Antibody Fv variants against an SCP2 domain-containing protein from Methanomicrobia

The binder, an antibody Fv, covered a mixed surface on an SCP2 domain-containing protein from Methanomicrobia. Helices presented phenylalanine and leucine side chains, a strand and the loop after it offered arginines and exposed backbone, and a neighbouring loop carried a cluster of acidic residues.

Target sequence: METLRGLLDEIVVEAERKVEQELSGPAGAIKALFYNLLMPLVLNFQTETECYHFHFLRGGSISLQPGLHEDPDVIVRGEHAEILYLLRNRDAARFKHDEQTGKIRIIPRSFRGSQAVMKLRDLFL

Starting heavy and light chains: VH: EVQLVQSGAEVKKPGSSVKVSCKASGGPFSFNLYSWVRQAPGQGLEWMGGIMLSWDPINYAQKFQGRVTITADESTSTAYMELSSLRSEDTAVYYCARRSLDTDALDSWGQGTLVTVSS VL: NFMLTQPHSVSESPGKTVTISCTRSSGSITDSAVYWYQQRPGSAPTTVIYRNQHRPSGVPDRFSGSIDSSSNSASLTISGLKTEDEADYYCQSVDYSVQELVFGGGTKLTVL

The predicted pose of the binder on its target:
Amino acid sequence: METLRGLLDEIVVEAERKVEQELSGPAGAIKALFYNLLMPLVLNFQTETECYHFHFLRGGSISLQPGLHEDPDVIVRGEHAEILYLLRNRDAARFKHDEQTGKIRIIPRSFRGSQAVMKLRDLFL
Amino acid sequence: EVQLVQSGAEVKKPGSSVKVSCKASGGPFSFNLYSWVRQAPGQGLEWMGGIMLSWDPINYAQKFQGRVTITADESTSTAYMELSSLRSEDTAVYYCARRSLDTDALDSWGQGTLVTVSS
Amino acid sequence: NFMLTQPHSVSESPGKTVTISCTRSSGSITDSAVYWYQQRPGSAPTTVIYRNQHRPSGVPDRFSGSIDSSSNSASLTISGLKTEDEADYYCQSVDYSVQELVFGGGTKLTVL
């Protein structure tokens, strides 16, 4: 049974690959302009037992570190068990329902965060 | 540094429209987020709406939905705000301001345009 | 939709410290960042605090911002008050449920 950290590490690898593919494909130069307008971006990932933060950097690099950043652009908050279930099963429909009911909260704290939120959902699913 | 220069003061009659311009210089115009903020005499700041050039659709404050139109012309680096069906309560200084993507603050403001609505 | 409430006016003597509050009416003050603007008579506003606590270049370190989750409020604190600090001060946040910028009502600071 994978740990939360292990699942998030896998998501970082997948997300970096997705970003590289998008920036290398058709219209990649235009997508790179929009991507770099939003970066750097900090995301706090919070559960009742474990906390992490992501740094999304210009050029497509993503790092993951334990603990909360003091000045995030986005906060993702949810119950540890539910987060584990969602990440293990990649259950997009359940994630959407959980967001609508408040079980999972995605809280933009900046303009860049508010514009990035749609793409961040694709990151986790 | 981005500099914002607005059109001059206007006197309007109730029921008419006003269009205020805001010319940007000293920085890239594309991908800038511009807001329109008004201030009635002796009153506080009130956000009216905003536009991000070359990126997002326009956002309007619910209070002004249907009366305000925000547009932009990239070729002249100029943003516009038009307010229709003017009433005496619309007498105010109208500011354009640029929202910085780095700080998220309204870090560059025009000088303001006084619009007076009187019969 | 939420509102930001500020005191109408505050006053204090030069050299002293003043705190201007900004209370959010619904939802948490931590859900969105808070910004502070200074406006002198006849001038456009200028930023003194962004993203809760950061100062733009050129703003003295006697200006500070803070958040208090328990009172659901933000505060602008100005220490070592100078007569040049006499101005109107506005807090601002964003209501992402309706994509609107929200200003507080403003606070007139008098330095006596």

Residues were numbered sequentially along each chain, without an antibody numbering scheme. All structures and binding effects described here were predicted by computation, and none was measured in a laboratory.

In the starting design, the heavy chain lay mainly over target Phe34, Leu37 and Phe111. The light chain met target Asp71 to Asp73 and the stretch from Arg105 to Ser114.

1. Swapping heavy proline 28 to serine together with heavy leucine 33 to proline had a negative predicted effect relative to the starting design. Both positions lay in CDR-H1, where Pro28 had made no consistent contact and Leu33 had rested against target Phe111. The variant could not be placed reliably on the target. Proline restricts the backbone and may have disturbed the fit around Phe111, but the two swaps were not tested separately. Neither was kept.

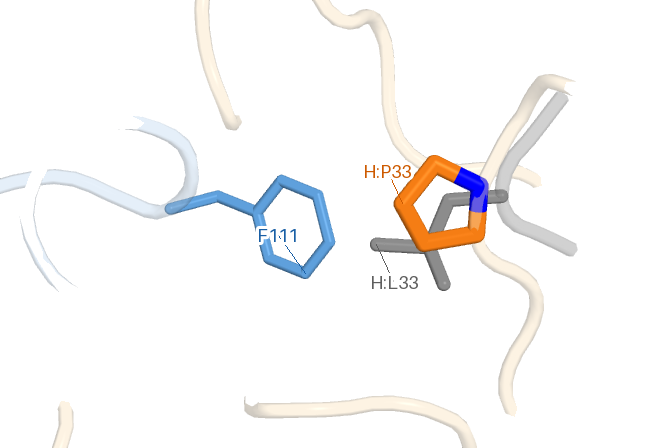
Heavy leucine 33 to proline beside target Phe111, with the old side chain in gray, the new one in orange and the target in blue. These views use one predicted model apiece and draw its polar contacts as dashes; the text counts only contacts that most of the models share.

2. Heavy aspartate 56 to glutamine (CDR-H2) was paired with heavy leucine 101 to threonine (CDR-H3), and the predicted effect was strongly negative. Asp56 had formed a hydrogen bond with target Gln115. Leu101 had packed against target Leu37, Phe111 and Arg112, with its backbone hydrogen-bonded to Arg112. No dependable model of the new complex emerged. A smaller, more polar threonine may have covered this largely hydrophobic patch poorly, although either swap could have been responsible. The starting design was retained.

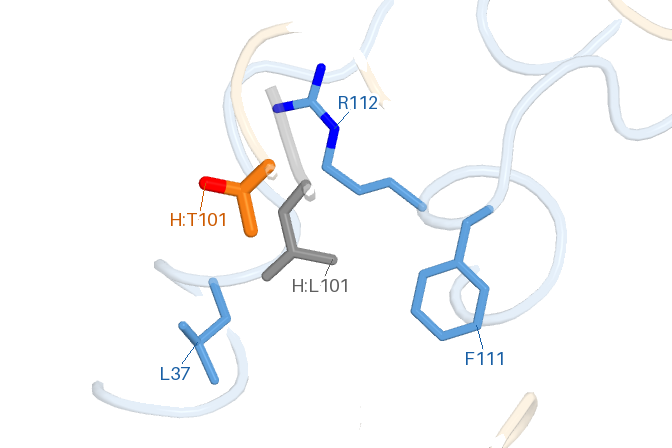
Heavy leucine 101 to threonine, overlaid on the earlier design's pose, with target Leu37, Phe111 and Arg112.

3. For light tyrosine 96 to serine, in CDR-L3, the predicted effect was strongly negative. The tyrosine had lain across target Pro108, Ser110 and Ser114 and hydrogen-bonded to the backbone of Ser110 and Phe111. The variant's position on the target was uncertain. Serine also has a hydroxyl, but it probably lacked both the reach to make those bonds and the bulk to replace the ring. Tyr96 stayed.

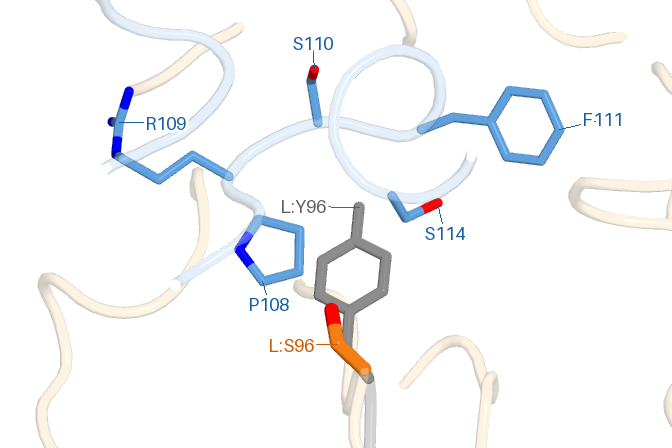
Light tyrosine 96 to serine, overlaid on the earlier design's pose, with target Pro108, Arg109, Ser110, Phe111 and Ser114.

4. Light alanine 33 to tyrosine, in CDR-L1, produced a large positive predicted effect. Alanine had touched target Arg109 and shared a backbone-to-backbone hydrogen bond with it. Tyrosine gave up that bond, but packed against both Asp71 and Arg109 and hydrogen-bonded to the backbone of Pro72, apparently bridging two target loops. Nearby, light Thr30 and Tyr96 gained hydrogen bonds to Arg109. Light Arg51 lost its salt bridge with Asp71 but no longer sat close to the like charge of Arg109. This variant became the best design so far.

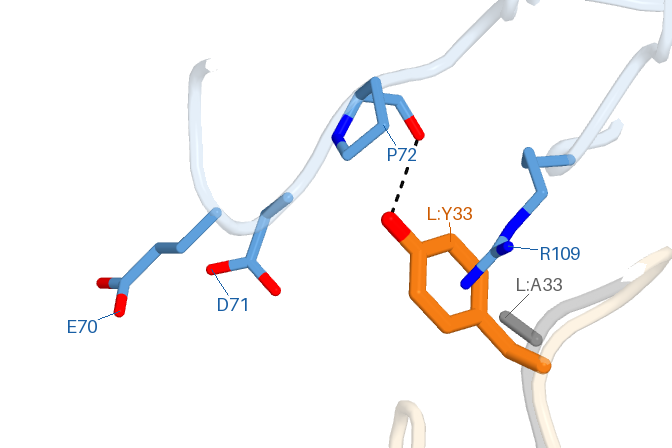
Light alanine 33 to tyrosine among target Glu70, Asp71, Pro72 and Arg109.

5. Changing heavy arginine 99 to lysine in CDR-H3 had a strongly negative predicted effect against the trial 4 design. Both side chains were positively charged, and both only grazed target Phe111. Elsewhere, light Tyr96 lost its hydrogen bond to the backbone of target Arg109. These contacts did not explain so large an effect, and Arg99 was retained.

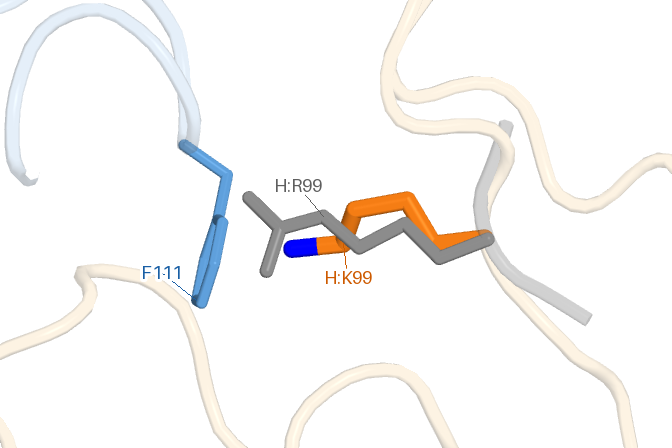
Heavy arginine 99 to lysine near target Phe111.

6. The predicted effect of light glutamine 53 to lysine, in CDR-L2, was neutral. Glutamine had made only marginal contact with target Glu70, whereas lysine formed a salt bridge with it. Heavy Trp55 replaced heavy Met52 against target Phe111, and light His54 stopped packing against target Asp71. Surface salt bridges often yield little because both charges must shed water, which may have applied here. The swap was not carried forward.

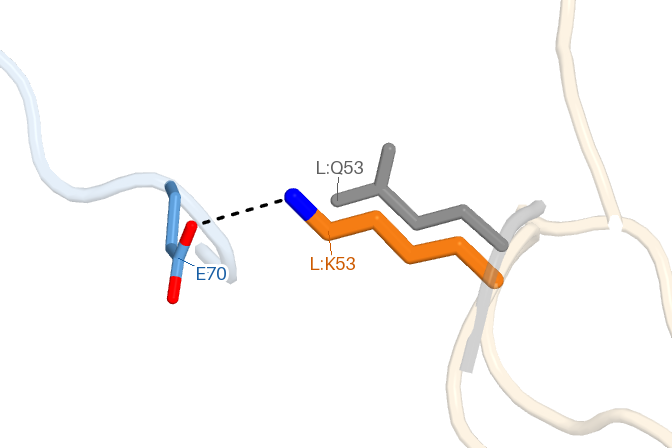
Light glutamine 53 to lysine beside target Glu70.

7. Heavy serine 54 to isoleucine (CDR-H2) and light glutamine 53 to arginine together had a positive predicted effect. Heavy Ser54 had lacked any lasting contact, while Ile54 packed against target Phe111 and made a hydrogen bond from its backbone to Gln115. Light Arg53 formed salt bridges with both target Glu70 and Asp71. Heavy Leu53 also settled against target Ser114 and Gln115, although heavy Met52 and light Tyr96 lost contacts with Phe111. Added hydrophobic cover and broader charge pairing were both plausible causes, and the trial did not separate them. Both swaps joined light Tyr33 in the best design so far.

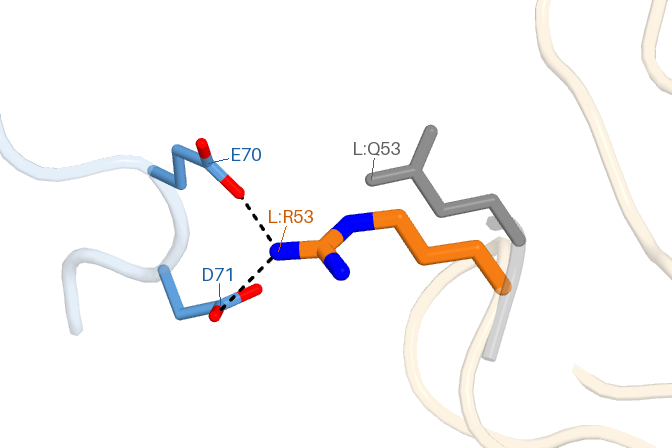
Light glutamine 53 to arginine with target Glu70 and Asp71.

8. Compared with the trial 7 design, heavy tryptophan 55 to methionine in CDR-H2 was neutral in its predicted effect. Methionine lay against target Phe34 as tryptophan had, and heavy Leu101 gained contact with target Leu37. A flexible hydrophobic side chain thus seemed able to stand in for the large ring. With no clear advantage to the swap, Trp55 remained.

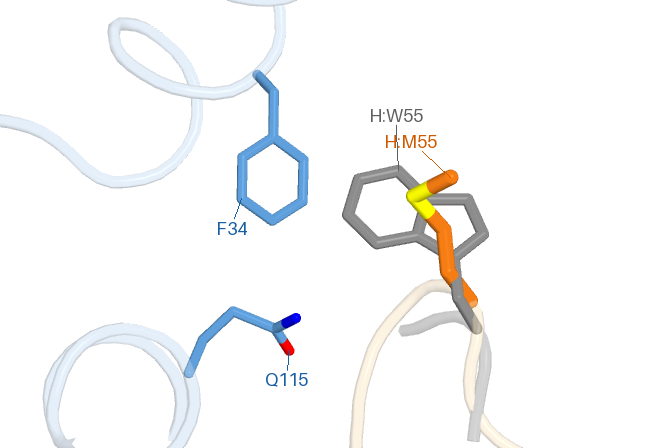
Heavy tryptophan 55 to methionine with target Phe34 and Gln115.

9. When heavy leucine 33 to valine was combined with heavy leucine 53 to asparagine (CDR-H2), the predicted effect was negative. Val33 preserved the contact with target Phe111. Leu53 had packed against target Ser114 and Gln115, but Asn53 merely brushed Phe111, Gln115 and Met118. New contacts from heavy Met52, Arg99 and Leu101 evidently did not compensate. Looser packing at position 53 was one possible cause, though the shorter valine could also have contributed. Both swaps were dropped.

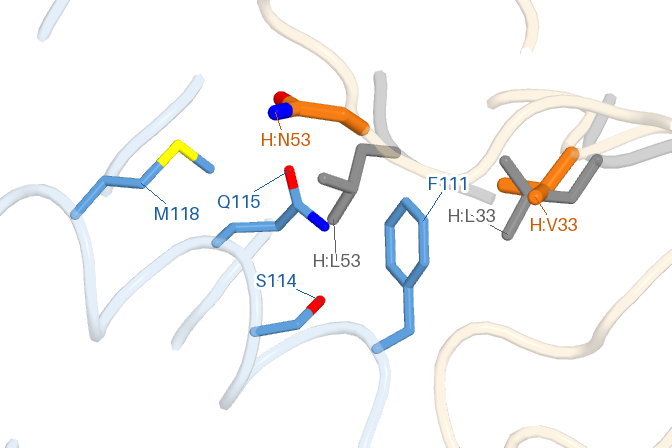
Heavy leucine 53 to asparagine and heavy leucine 33 to valine, with target Phe111, Ser114, Gln115 and Met118.

10. Light tyrosine 33 to glutamine gave a large negative predicted effect. The tyrosine had packed against target Asp71 and Arg109 while bonding to the Pro72 backbone, and no reliable binding arrangement was found for the variant. Glutamine can form hydrogen bonds, but its flexible chain probably could not replace the flat, rigid ring. The best design so far was unchanged.

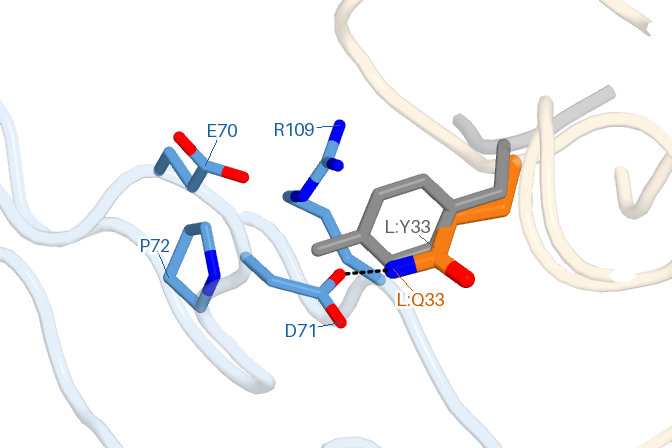
Light tyrosine 33 to glutamine with target Glu70, Asp71, Pro72 and Arg109.

11. With heavy phenylalanine 31 to lysine, in CDR-H1, the predicted effect was strongly negative. The ring had sat against target Phe34 and Leu37, whereas lysine held no stable contact. Heavy Leu33 and Leu101 also lost their packing against target Phe111, and heavy Asp102 lost its salt bridge with Arg112, despite some new contacts elsewhere. A charged side chain was probably ill suited to this hydrophobic patch, and Phe31 was kept.

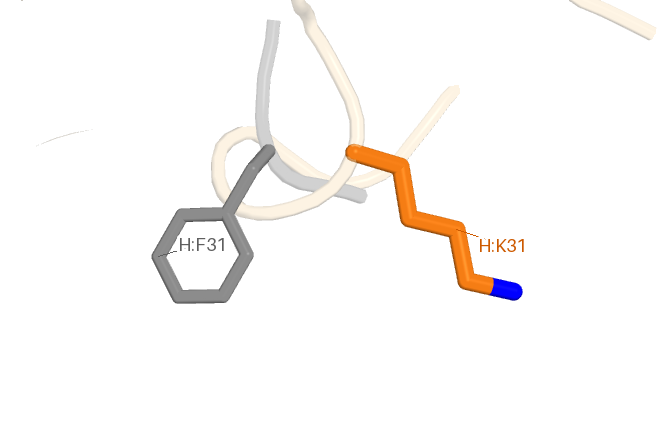
Heavy phenylalanine 31 to lysine, with the earlier binder overlaid on the new pose and no target residue near enough to draw.

12. Heavy tryptophan 55 to leucine, made alongside light threonine 30 to glycine (CDR-L1), had a negligible predicted effect. Leu55 maintained the packing against target Phe34, and heavy Ile54 and Leu101 added contacts in the same patch. Light Gly30 kept the hydrogen bond to target Arg109, which came from the binder's backbone and so presumably needed no side chain. Neither swap was adopted.

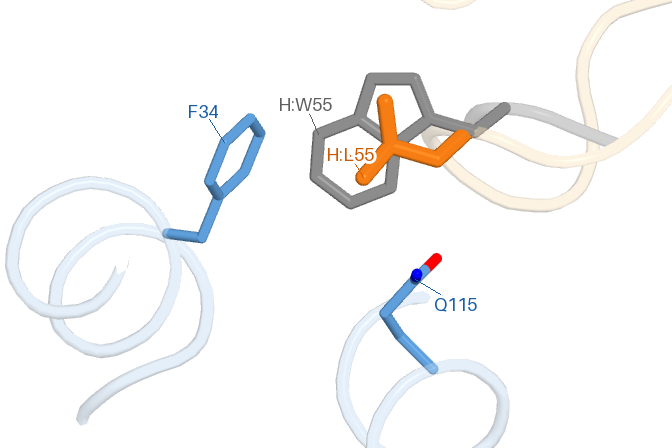
Heavy tryptophan 55 to leucine with target Phe34 and Gln115.

13. Swapping light tyrosine 33 to phenylalanine had a negative predicted effect. The ring still packed against target Asp71 and Arg109, and the residue added contact with Ser110 and a backbone-to-backbone bond with Arg109. Without the hydroxyl, however, the hydrogen bond to the Pro72 backbone disappeared, and light Asp31 also lost its salt bridge with target Arg105. The penalty was smaller than with glutamine, suggesting that the ring supplied part of tyrosine's benefit and the hydroxyl added to it. Tyr33 stayed in place.

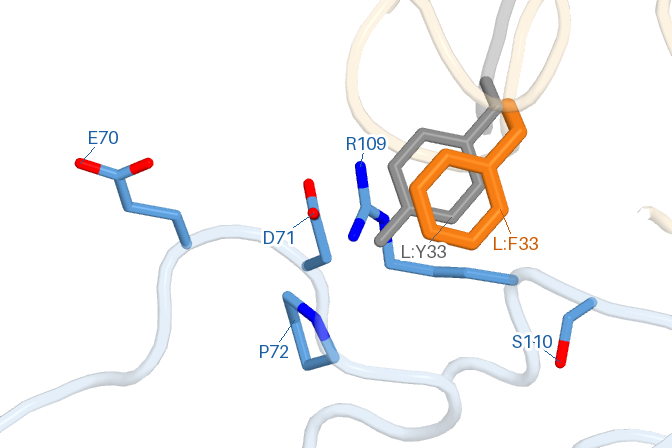
Light tyrosine 33 to phenylalanine with target Glu70, Asp71, Pro72, Arg109 and Ser110.

14. The predicted effect of heavy aspartate 102 to tryptophan, in CDR-H3, was negative. Aspartate had formed a salt bridge with target Arg112, while tryptophan packed against Met39, Pro40 and Arg112. That arginine now lay close to the like charge of light Arg51. The extra packing apparently did not make up for the poorer charge balance, and the swap was discarded.

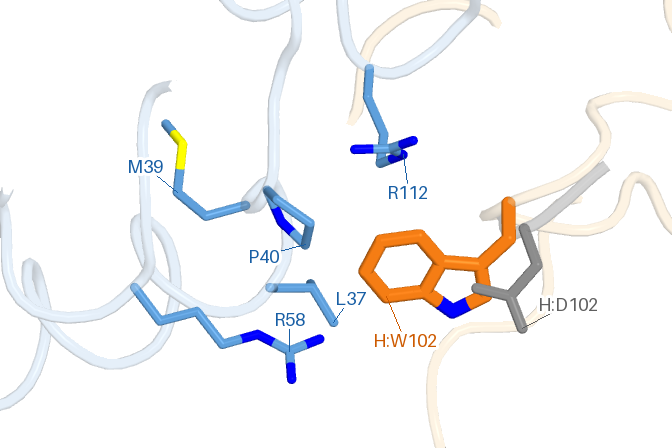
Heavy aspartate 102 to tryptophan with target Leu37, Met39, Pro40, Arg58 and Arg112.

The best design overall came from trial 7 and carried light alanine 33 to tyrosine, heavy serine 54 to isoleucine and light glutamine 53 to arginine. Their combined predicted effect relative to the start was strongly positive, and the interface was modelled with moderate confidence.

Final heavy and light chains: VH: EVQLVQSGAEVKKPGSSVKVSCKASGGPFSFNLYSWVRQAPGQGLEWMGGIMLIWDPINYAQKFQGRVTITADESTSTAYMELSSLRSEDTAVYYCARRSLDTDALDSWGQGTLVTVSS VL: NFMLTQPHSVSESPGKTVTISCTRSSGSITDSYVYWYQQRPGSAPTTVIYRNRHRPSGVPDRFSGSIDSSSNSASLTISGLKTEDEADYYCQSVDYSVQELVFGGGTKLTVL

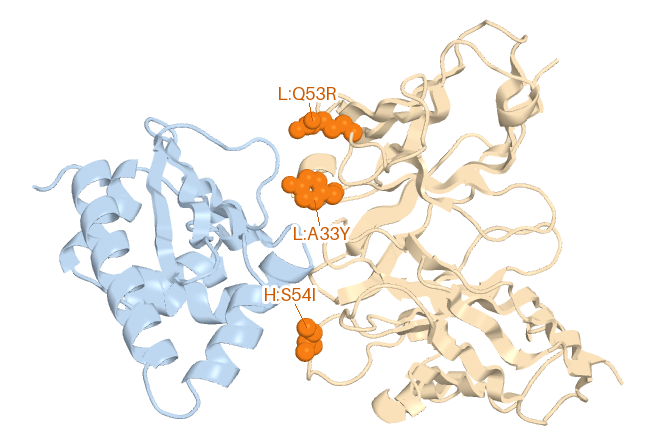
The whole final complex, with the target in pale blue, the binder in pale orange and the side chains that differ from the start as orange spheres.

Against this target, the predictions favored aromatic side chains at three positions: tyrosine at light 33 between target Asp71 and Arg109, tyrosine at light 96 along Pro108 to Ser114, and phenylalanine at heavy 31 against Phe34 and Leu37. They also favored hydrophobic residues at heavy 33, 53, 54 and 101 around target Phe111 and Gln115, although that evidence came only from paired swaps. Heavy 55 accepted tryptophan, methionine or leucine about equally.

Among charged residues, the predictions preferred aspartate at heavy 102 opposite target Arg112 and, for reasons the contacts left unclear, arginine at heavy 99. Arginine at light 53 complemented target Glu70 and Asp71, but its contribution was not isolated, and lysine there was neutral. The predictions argued against replacing the three key rings with small or flexible polar side chains, removing the hydroxyl of light Tyr33, placing a charge against the Phe34 patch, or trading the Arg112 salt bridge for bulk.